Reshaping an antibody against an HTH-type transcriptional regulator

The target is an HTH-type transcriptional regulator from Eubacteriales, possibly a single domain of it: MNNLKELRTERNLKQKDVALKVGITTSYYGMIESGTRVPSLAIAIKLSKCFGVSIEKIFLNTNTTRCCLKERS

The starting antibody Fv, numbered sequentially along each chain, is: VH: QVQLQQPGADLVRPGVSVKLSCKASGYGSTEYPINWVKQRPGQGLEWIGMISFELLAFRLSQKFKDKATLTVDKSSSTAYMQLSSPTSEDSAVYYCARIEGEETGWVYWGQGTLVTVSA VL: DIVLTQSPASLTVSLGQRATISCRASKSYDDDDYSTMEWYQQKPGQPPKLLIYRDSILQSGIPARFSGSGSRTDFTLTINPVEADDVATYYCQQHANGRFTFGGGTKLEIK

Co-folded model of the target and the binder:
């Protein structure tokens, strides 16, 4: 769905640690990580800063390569 | 505070694609994804898919993967759903909806667009 | 995909009684797949209205006589006491992994 779990575990962080750094609840972070929620751009930017990787590297490989950028005409 | 505006009705000939709109307004109106829901007369609710205005992310229900195409226009704060090759089974009310906050359910709903596919 | 089975399909109760609506998921999500159950009320000609989210949290502005409970595969919406304004169809909704499923609905009627 996204790369958040890998990014977090590579850095030996718990979900609560990321949630604290981003300023959201642990529950909400867990929902984002599992793919149950797609975050706002503001939260996506904070996650990008937290991990030091682009928003595209966090979220793009999940489902955007197929439809969001295509025109269907 | 967020409002989702949908046209009330659309009369569609079979096989002629139709594009439904959902205009978001209000503070933070494009902050979270728009979900699309189908409801045939007298029937239950079916999730079609969702699309984010701000992130390059969408999801489609397996049932609708070859029927629906989701797009957004950020400049007009409008989400779209196109139905390809409509049949009478596509006659339904179509809703757009989204969450209010990070952990809520879908608090904001459009009033629905009634699509009628005539013979 | 998960199938949500609501029972009963329709329910008739007297004013002031308890109504209980069941929603069963075809499989349980594990702890890493954060899933939640939501409940919606829908009256004819209107969009659905959120009642309960995250299994048991009452939405702002919804009367306290609505409550949600359950976990894993078995969830319940309770209306107690039932009032005339509660005549509607009720839907459960589960979401996990960015996908959503609705139950088939339960029509509530008053005797």
């Amino acid at each position: 769905m996204n790369n958040l779990k890998e990014l977090r575990t590579e850095r030996n962080l718990k979900q609560k640690d990321v949630a604290l750094k981003v300023g959201i609840t642990t529950s909400y972070y867990g929902m984002i990580e599992s793919g149950t929620r797609v975050p706002s751009l503001a939260i996506a930017i904070k996650l990008s800063k937290c991990f030091g990787v682009s928003i595209e590297k966090i979220f793009l490989n999940t489902n955007t390569t197929r439809c969001c950028l295509k025109e269907r005409s | 505070q967020v409002q989702l505006q949908q046209p009330g009705a659309d009369l569609v000939r079979p096989g002629v694609s139709v594009k439904l709109s959902c205009k978001a307004s209000g503070y933070g109106s494009t902050e979270y994804p728009i979900n699309w829901v189908k409801q045939r007369p007298g029937q239950g609710l079916e999730w079609i898919g969702m699309i984010s205005f701000e992130l390059l992310a969408f999801r489609l229900s397996q049932k609708f993967k070859d029927k629906a195409t989701l797009t957004v226009d950020k400049s007009s704060s409008t989400a779209y759903m196109q139905l390809s090759s409509p049949t009478s089974e596509d006659s339904a009310v179509y809703y757009c909806a989204r969450i209010e906050g990070e952990e809520t359910g879908w608090v904001y709903w459009g009033q629905g667009t009634l699509v009628t596919v005539s013979a | 995909d998960i199938v949500l089975t609501q029972s009963p399909a329709s329910l008739t109760v007297s004013l002031g009684q308890r109504a209980t609506i069941s929603c069963r998921a075809s499989k349980s999500y594990d702890d890493d797949d954060y899933s939640t159950m939501e409940w919606y009320q829908q009256k004819p000609g209107q969009p659905p209205k959120l009642l309960i989210y995250r299994d048991s949290i009452l939405q702002s502005g919804i009367p306290a006589r609505f409550s949600g409970s359950g976990s894993r595969t078995d969830f319940t919406l309770t209306i107690n006491p039932v009032e005339a304004d509660d005549v509607a169809t009720y839907y459960c909704q589960q979401h996990a992994n960015g996908r959503f499923t609705f139950g088939g609905g339960t029509k509530l009627e008053i005797k």

Every structure here is a computed model, and every binding outcome is a prediction drawn from those models rather than a measurement.

Q: What does heavy Ala57Leu + heavy Ile99Gly do to the starting design?

A: It is predicted to weaken binding. In the parent, heavy Ala57 in CDR-H2 only grazes target Val38 and Cys68, while heavy Ile99 in CDR-H3 rests against target Arg37. The candidate cannot be placed reliably, so its contacts are unknown. Glycine may take support away from Arg37, or leucine may crowd its neighbors.

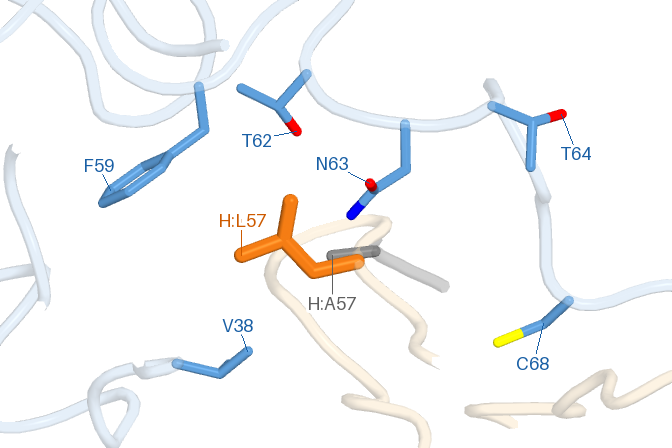
Heavy Ala57Leu near target Val38 and Cys68, with the old side chain in gray, the new one in orange and target residues in blue. Dashes in these pictures mark polar contacts in a single prediction; the description keeps to bonds found in a majority of the models.

Q: How does heavy Glu54Ile + heavy Phe58Ser + heavy Thr104Gln + light Tyr34Leu fare?

A: Predicted affinity decreases. In the parent, heavy Glu54 and Thr104 hydrogen-bond to target Leu41 and Arg37, respectively, and heavy Phe58 lies against target Arg66 and Cys67. Light Tyr34 in CDR-L1 hydrogen-bonds to target Gln15 and covers Gly30 and Met31. No dependable complex emerges, but neither isoleucine nor leucine could make the side-chain hydrogen bonds of the residues they replace.

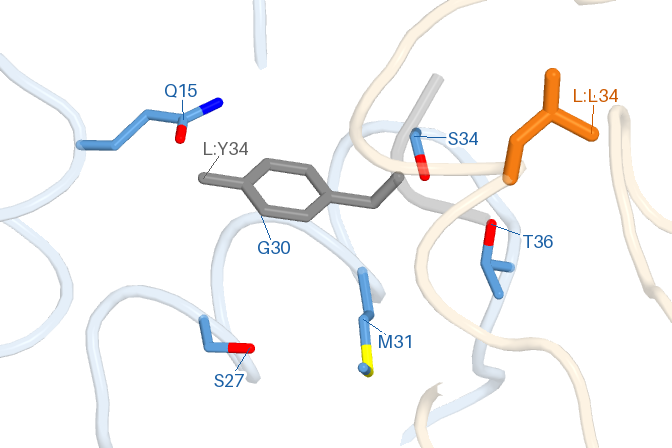
Light Tyr34Leu, overlaid on the parent's pose, near target Gln15, Gly30 and Met31.

Q: What about heavy Pro33Phe + heavy Met50Val + heavy Leu56Ile + light Asn97Tyr?

A: This candidate is expected to be a weaker binder. The parent's heavy Pro33 and Met50 both press on target Val38, and heavy Leu56 skims target Cys68. Light Asn97 touches target Met1 and hydrogen-bonds through its backbone to target Thr36. Resizing both partners of Val38 may spoil their fit, though the new pose is too uncertain to tell.

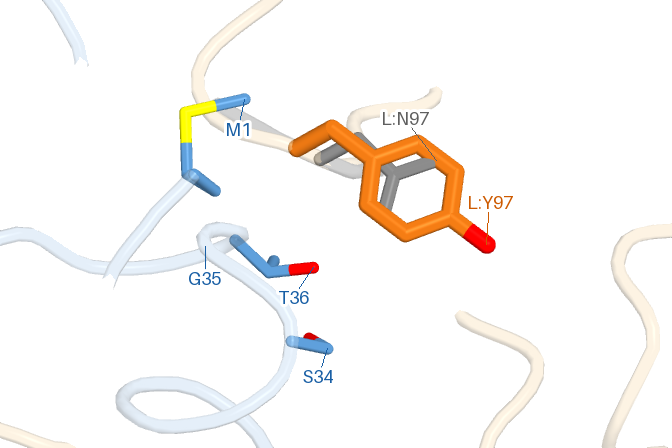
Light Asn97Tyr, superimposed on the parent's pose, beside target Met1 and Thr36.

Q: What happens with heavy Glu54Val + light Asn97Thr?

A: The pair is predicted to bind worse, and the model settles on no clear arrangement. Valine cannot accept the hydrogen bond that heavy Glu54 takes from the backbone of target Leu41. Threonine puts a branched side chain where light Asn97 meets target Met1 and Thr36. Either could be responsible.

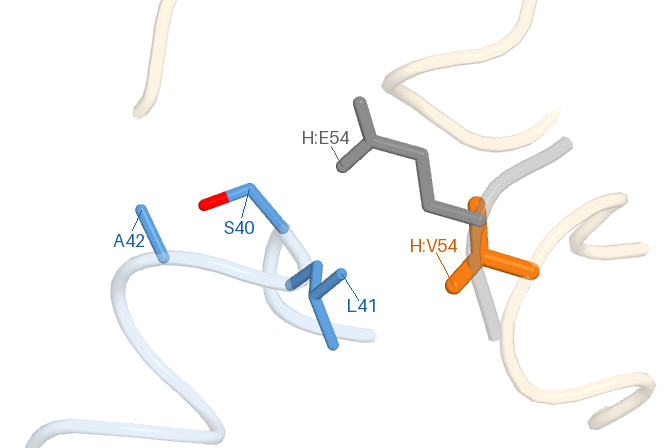
Heavy Glu54Val next to target Ser40, Leu41 and Ala42.

Q: How does heavy Pro33Glu + light His95Pro compare with the parent?

A: It is predicted to strengthen binding, and both replacements are carried forward. Heavy position 33 in CDR-H1 trades its contact with target Val38 for a salt bridge to target Arg37. Light position 95 in CDR-L3 gives up its hydrogen bond to that arginine, and the proline sits against target Met31 and Thr36. A carboxylate plausibly suits the positive Arg37 better than histidine does, although neither replacement is tested alone. The antibody also shifts, bringing heavy Ser52 onto target Val38 and taking heavy Glu54 off target Leu41.

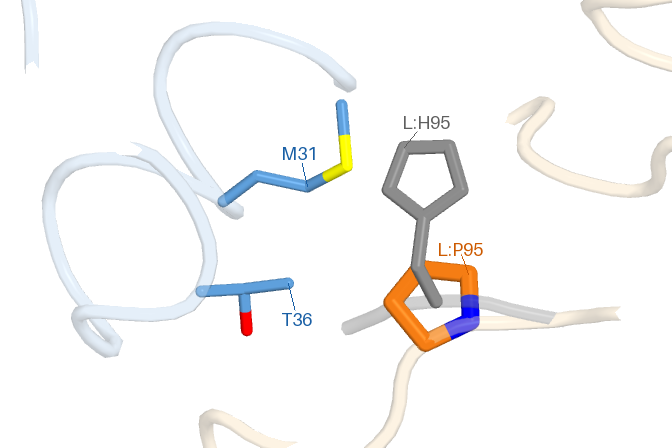
Light His95Pro with target Met31 and Thr36, the old binder overlaid on the new pose.

Q: What is the effect of heavy Glu33Pro + heavy Ala57Val + light Thr36Ser + light Pro95Arg?

A: Predicted affinity decreases sharply, with no trustworthy pose. Restoring proline at heavy 33 removes the salt-bridge partner of target Arg37, and arginine at light 95 could bring a repelling charge close by. Light Thr36 and Pro95 both lean on target Met31 in the parent, so that patch may suffer too. Heavy Ala57 had only a faint contact with target Val38.

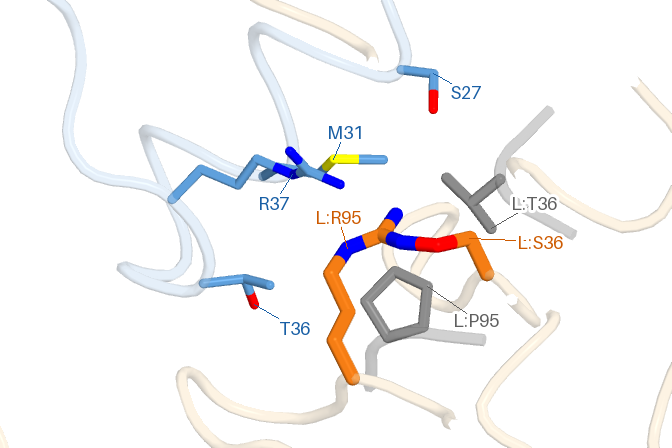
Light Pro95Arg + light Thr36Ser around target Met31, Thr36 and Arg37.

Q: Where does heavy Tyr32Lys + heavy Phe58Glu + heavy Glu103Arg + light Ser35Gly lead?

A: To a candidate that is predicted to bind worse. Heavy Glu103 in CDR-H3 hydrogen-bonds to both the side chain and backbone of target Thr25 and lies against Tyr28. In the shifted complex, arginine keeps none of this and instead makes a backbone hydrogen bond to target Arg37. Light position 35 loses its hydrogen bond to target Ser27, and heavy 32 its slight touch on target Ser40. Heavy Glu58 gains a salt bridge to target Arg66, which apparently does not make up for the losses.

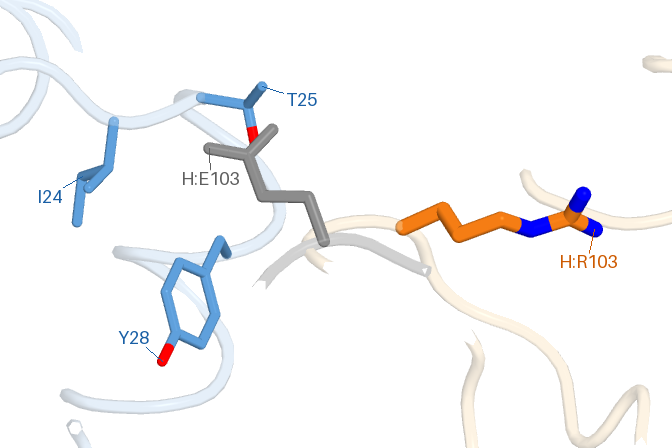
Heavy Glu103Arg near target Ile24, Thr25 and Tyr28.

Q: What does heavy Ile51Tyr + heavy Arg59Lys + heavy Glu102Phe + light Gly98Glu do?

A: It is predicted to weaken binding, and the pose moves. Heavy Glu102 hydrogen-bonds to target Tyr28 and Ser40 and, through its backbone, to Arg37. Phenylalanine offers only nonpolar contact with target Ile24 and Tyr28. Light position 98 exchanges a backbone hydrogen bond to target Thr36 for contact with Met1, while heavy 59 loosens from Met1. Heavy 51 makes no lasting contact either way. The lost hydrogen bonds are a likely cost.

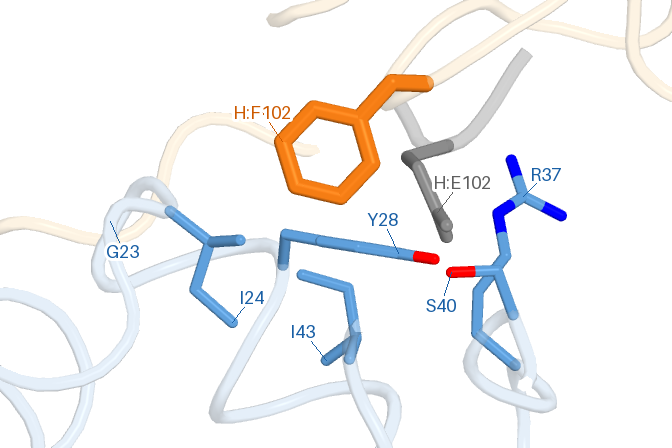
Heavy Glu102Phe among target Ile24, Tyr28, Arg37 and Ser40.

Q: How does heavy Glu33Tyr + heavy Leu55Phe + heavy Glu103Arg + light Gly98Arg fare?

A: It is expected to be a much weaker binder, and its position on the target is unresolved. It removes the glutamates that hold target Arg37 and Thr25, and adds positive charge near Arg37. It also enlarges light Gly98, whose backbone bonds to target Thr36, and heavy Leu55, which only brushes target Leu60 and Leu69. The change in charge is a reasonable suspect.

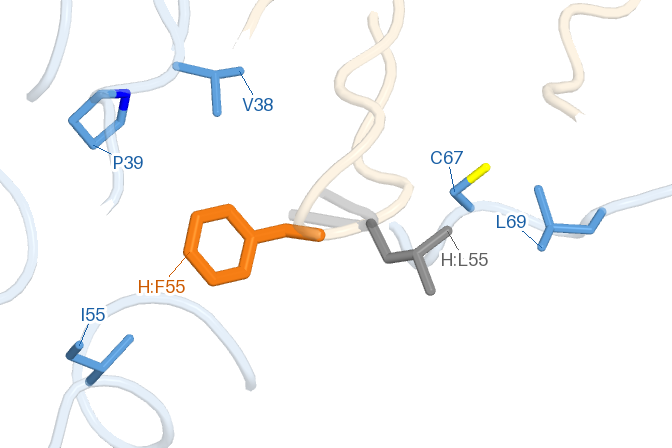
Heavy Leu55Phe, placed on the parent's pose, near target Val38, Pro39 and Leu69.

Q: What happens with heavy Ile99Pro + light Thr36Asn?

A: Predicted affinity increases, and this candidate becomes the parent. Proline lies against target Arg37 as isoleucine did, while asparagine has less contact with target Met31 than threonine had. The gains appear elsewhere as the antibody resettles. Heavy Gly101 adds a backbone hydrogen bond to target Arg37, heavy Glu54 recovers its bond to target Leu41, and heavy Leu55 reaches target Ala44. Light Tyr34 and Gly98 give up some contacts. Proline may help by stiffening CDR-H3, but the credit belongs to the pair.

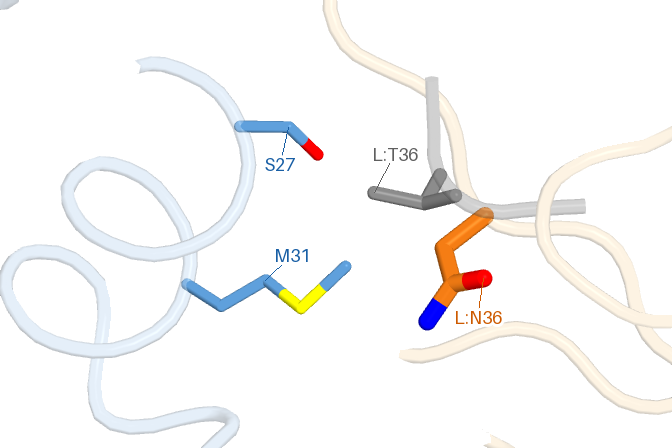
Light Thr36Asn beside target Ser27 and Met31.

Q: What about heavy Ser52Val + heavy Leu55Phe + heavy Leu56Phe + light Asn97Asp?

A: This set is predicted to bind far worse. Heavy Leu55 nestles among target Val38, Pro39, Ala44 and Phe59, whereas phenylalanine keeps only Val38. Heavy 56 loosens from target Leu69, and the displaced CDR-H2 loses the bond from heavy Glu54 to target Leu41. Heavy 52 still meets target Val38, and light 97 still grazes target Ser34. The aromatic rings may be too bulky for this hydrophobic patch.

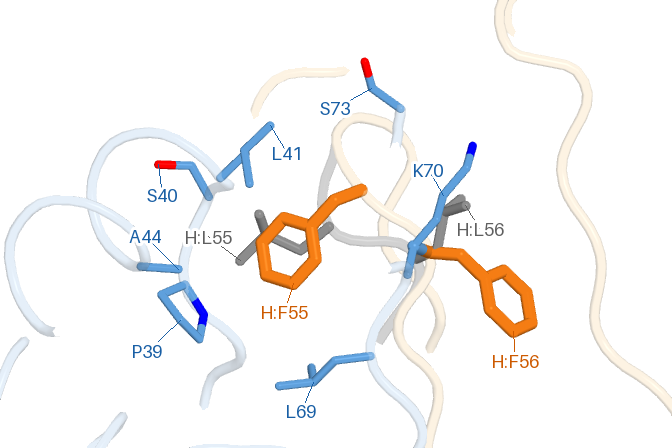
Heavy Leu55Phe + heavy Leu56Phe near target Pro39, Leu41, Ala44 and Leu69, the old binder overlaid on the new pose.

Q: How does heavy Gly28Thr + heavy Leu56Gly + heavy Glu102Arg + light Asn97Gln compare?

A: It is expected to be a stronger binder, and all four replacements are kept. Despite the charge reversal, heavy Arg102 lies against target Tyr28 and keeps the backbone hydrogen bond to Arg37, as glutamate did. Heavy 56 gives up its contact with target Leu69, light Gln97 only skims target Met1 and Ser34, and heavy 28 stays clear of the target. These contacts do not explain the gain.

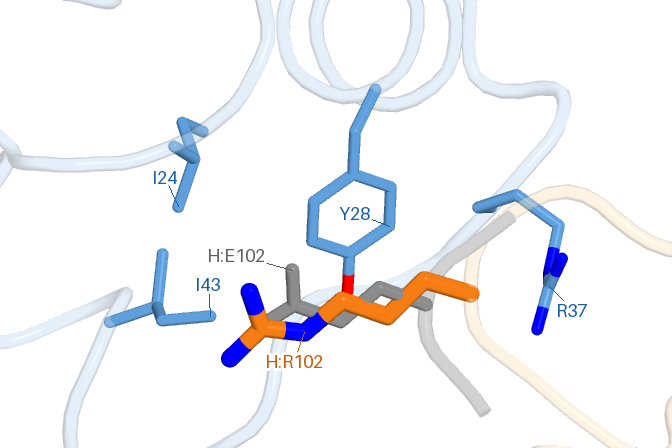
Heavy Glu102Arg with target Ile24, Tyr28, Arg37 and Ile43.

Q: What is the effect of heavy Glu33Ser + heavy Phe58Leu + heavy Arg59Gly + light Pro95Met?

A: Predicted affinity decreases steeply, and no convincing complex forms in the model. Serine is short and uncharged, so it cannot replace the salt bridge from heavy Glu33 to target Arg37. The candidate also alters heavy Phe58 against target Cys68, light Pro95 against target Thr36, and the loosely engaged heavy Arg59. The missing salt bridge probably contributes, but it is not tested alone.

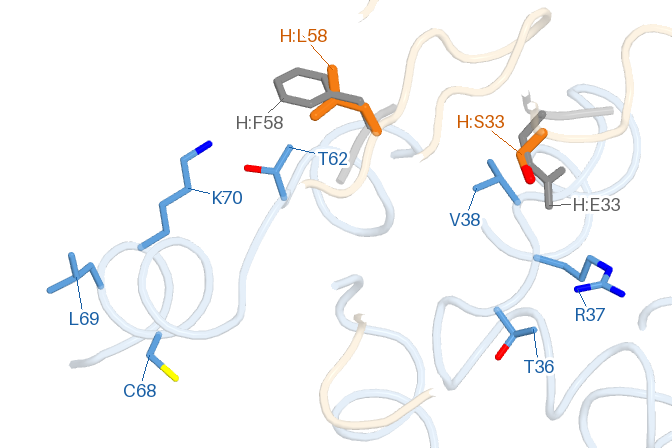
Heavy Phe58Leu + heavy Glu33Ser near target Arg37, Val38 and Cys68.

Q: What does heavy Arg59Tyr + heavy Gly101Asn do?

A: It is predicted to weaken binding. Tyrosine makes firmer contact with target Met1 than arginine did, and asparagine preserves the backbone hydrogen bond to target Arg37. However, heavy Glu103 loses contact with target Tyr28 and Met31. A side chain at heavy 101 may distort the neighboring part of CDR-H3.

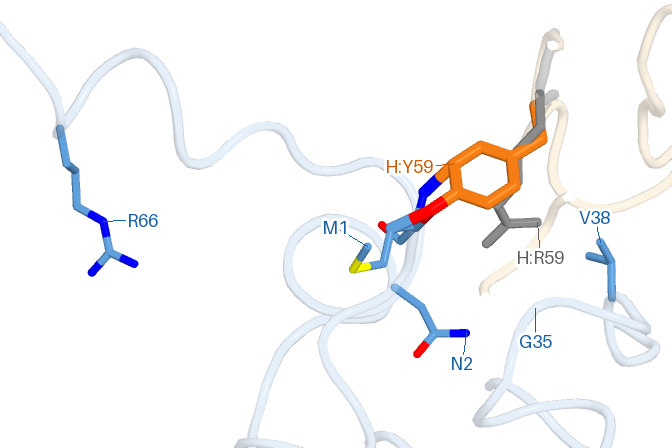
Heavy Arg59Tyr near target Met1, Gly35 and Val38.

Q: How does heavy Pro99Gly + light Tyr34Gln fare?

A: The pair is predicted to weaken binding greatly. Heavy 99 no longer supports target Arg37, and light 34 leaves target Met31 for a glancing contact with Ser27. New contacts from heavy Glu31, Glu33 and Glu54 to target Val38 and Ser40 do not compensate. Glycine probably makes CDR-H3 floppier, and glutamine lacks the broad ring that covered the methionine.

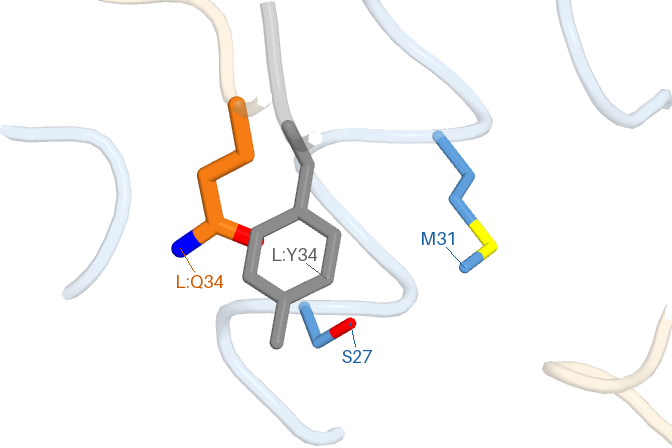
Light Tyr34Gln beside target Ser27 and Met31.

The best design overall carries heavy Gly28Thr + Pro33Glu + Leu56Gly + Ile99Pro + Glu102Arg and light Thr36Asn + His95Pro + Asn97Gln. It is predicted to bind far better than the starting antibody, with a confidently modeled interface.

Its sequence is: VH: QVQLQQPGADLVRPGVSVKLSCKASGYTSTEYEINWVKQRPGQGLEWIGMISFELGAFRLSQKFKDKATLTVDKSSSTAYMQLSSPTSEDSAVYYCARPEGRETGWVYWGQGTLVTVSA VL: DIVLTQSPASLTVSLGQRATISCRASKSYDDDDYSNMEWYQQKPGQPPKLLIYRDSILQSGIPARFSGSGSRTDFTLTINPVEADDVATYYCQQPAQGRFTFGGGTKLEIK

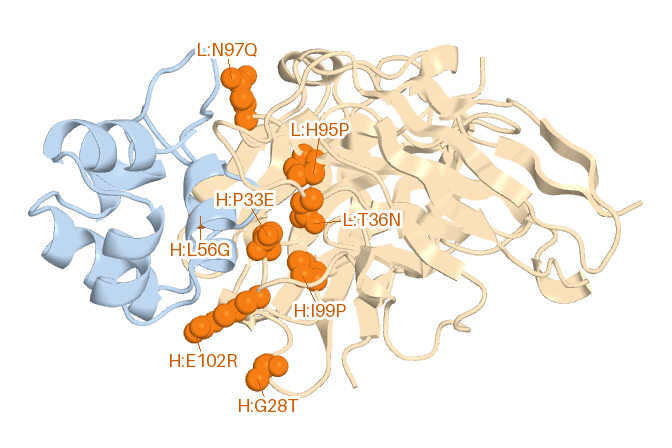
The whole final complex, with the target in pale blue, the binder in pale orange and side chains that differ from the start as orange spheres.

The predictions favor a binder built around the target loop containing Arg37. That arginine is best served by an acidic side chain at heavy 33, a proline at heavy 99, and backbone hydrogen bonds from heavy 101, 102 and 104. Beside it, target Val38 rests on heavy Met50, Ser52 and Leu55. The favored designs keep a medium-sized aliphatic residue at heavy 55, reaching target Pro39, Leu41 and Ala44, and a hydrogen-bond acceptor at heavy 54 for the Leu41 backbone.

On the target's other side, the models favor glutamate at heavy 103 for Thr25 and Ser27, and a long polar side chain of either charge at heavy 102 against Tyr28. They also favor the ring of light Tyr34 over target Met31, compact light Pro95 against target Thr36, and glycine at light 98.

The predictions argue against removing the acids at heavy 33, 54 or 103, putting glycine at heavy 99, enlarging heavy 55 or light 95, and giving up the aromatic residues at light 34 or heavy 58. Because every candidate combines replacements, these preferences are inferred from patterns across them.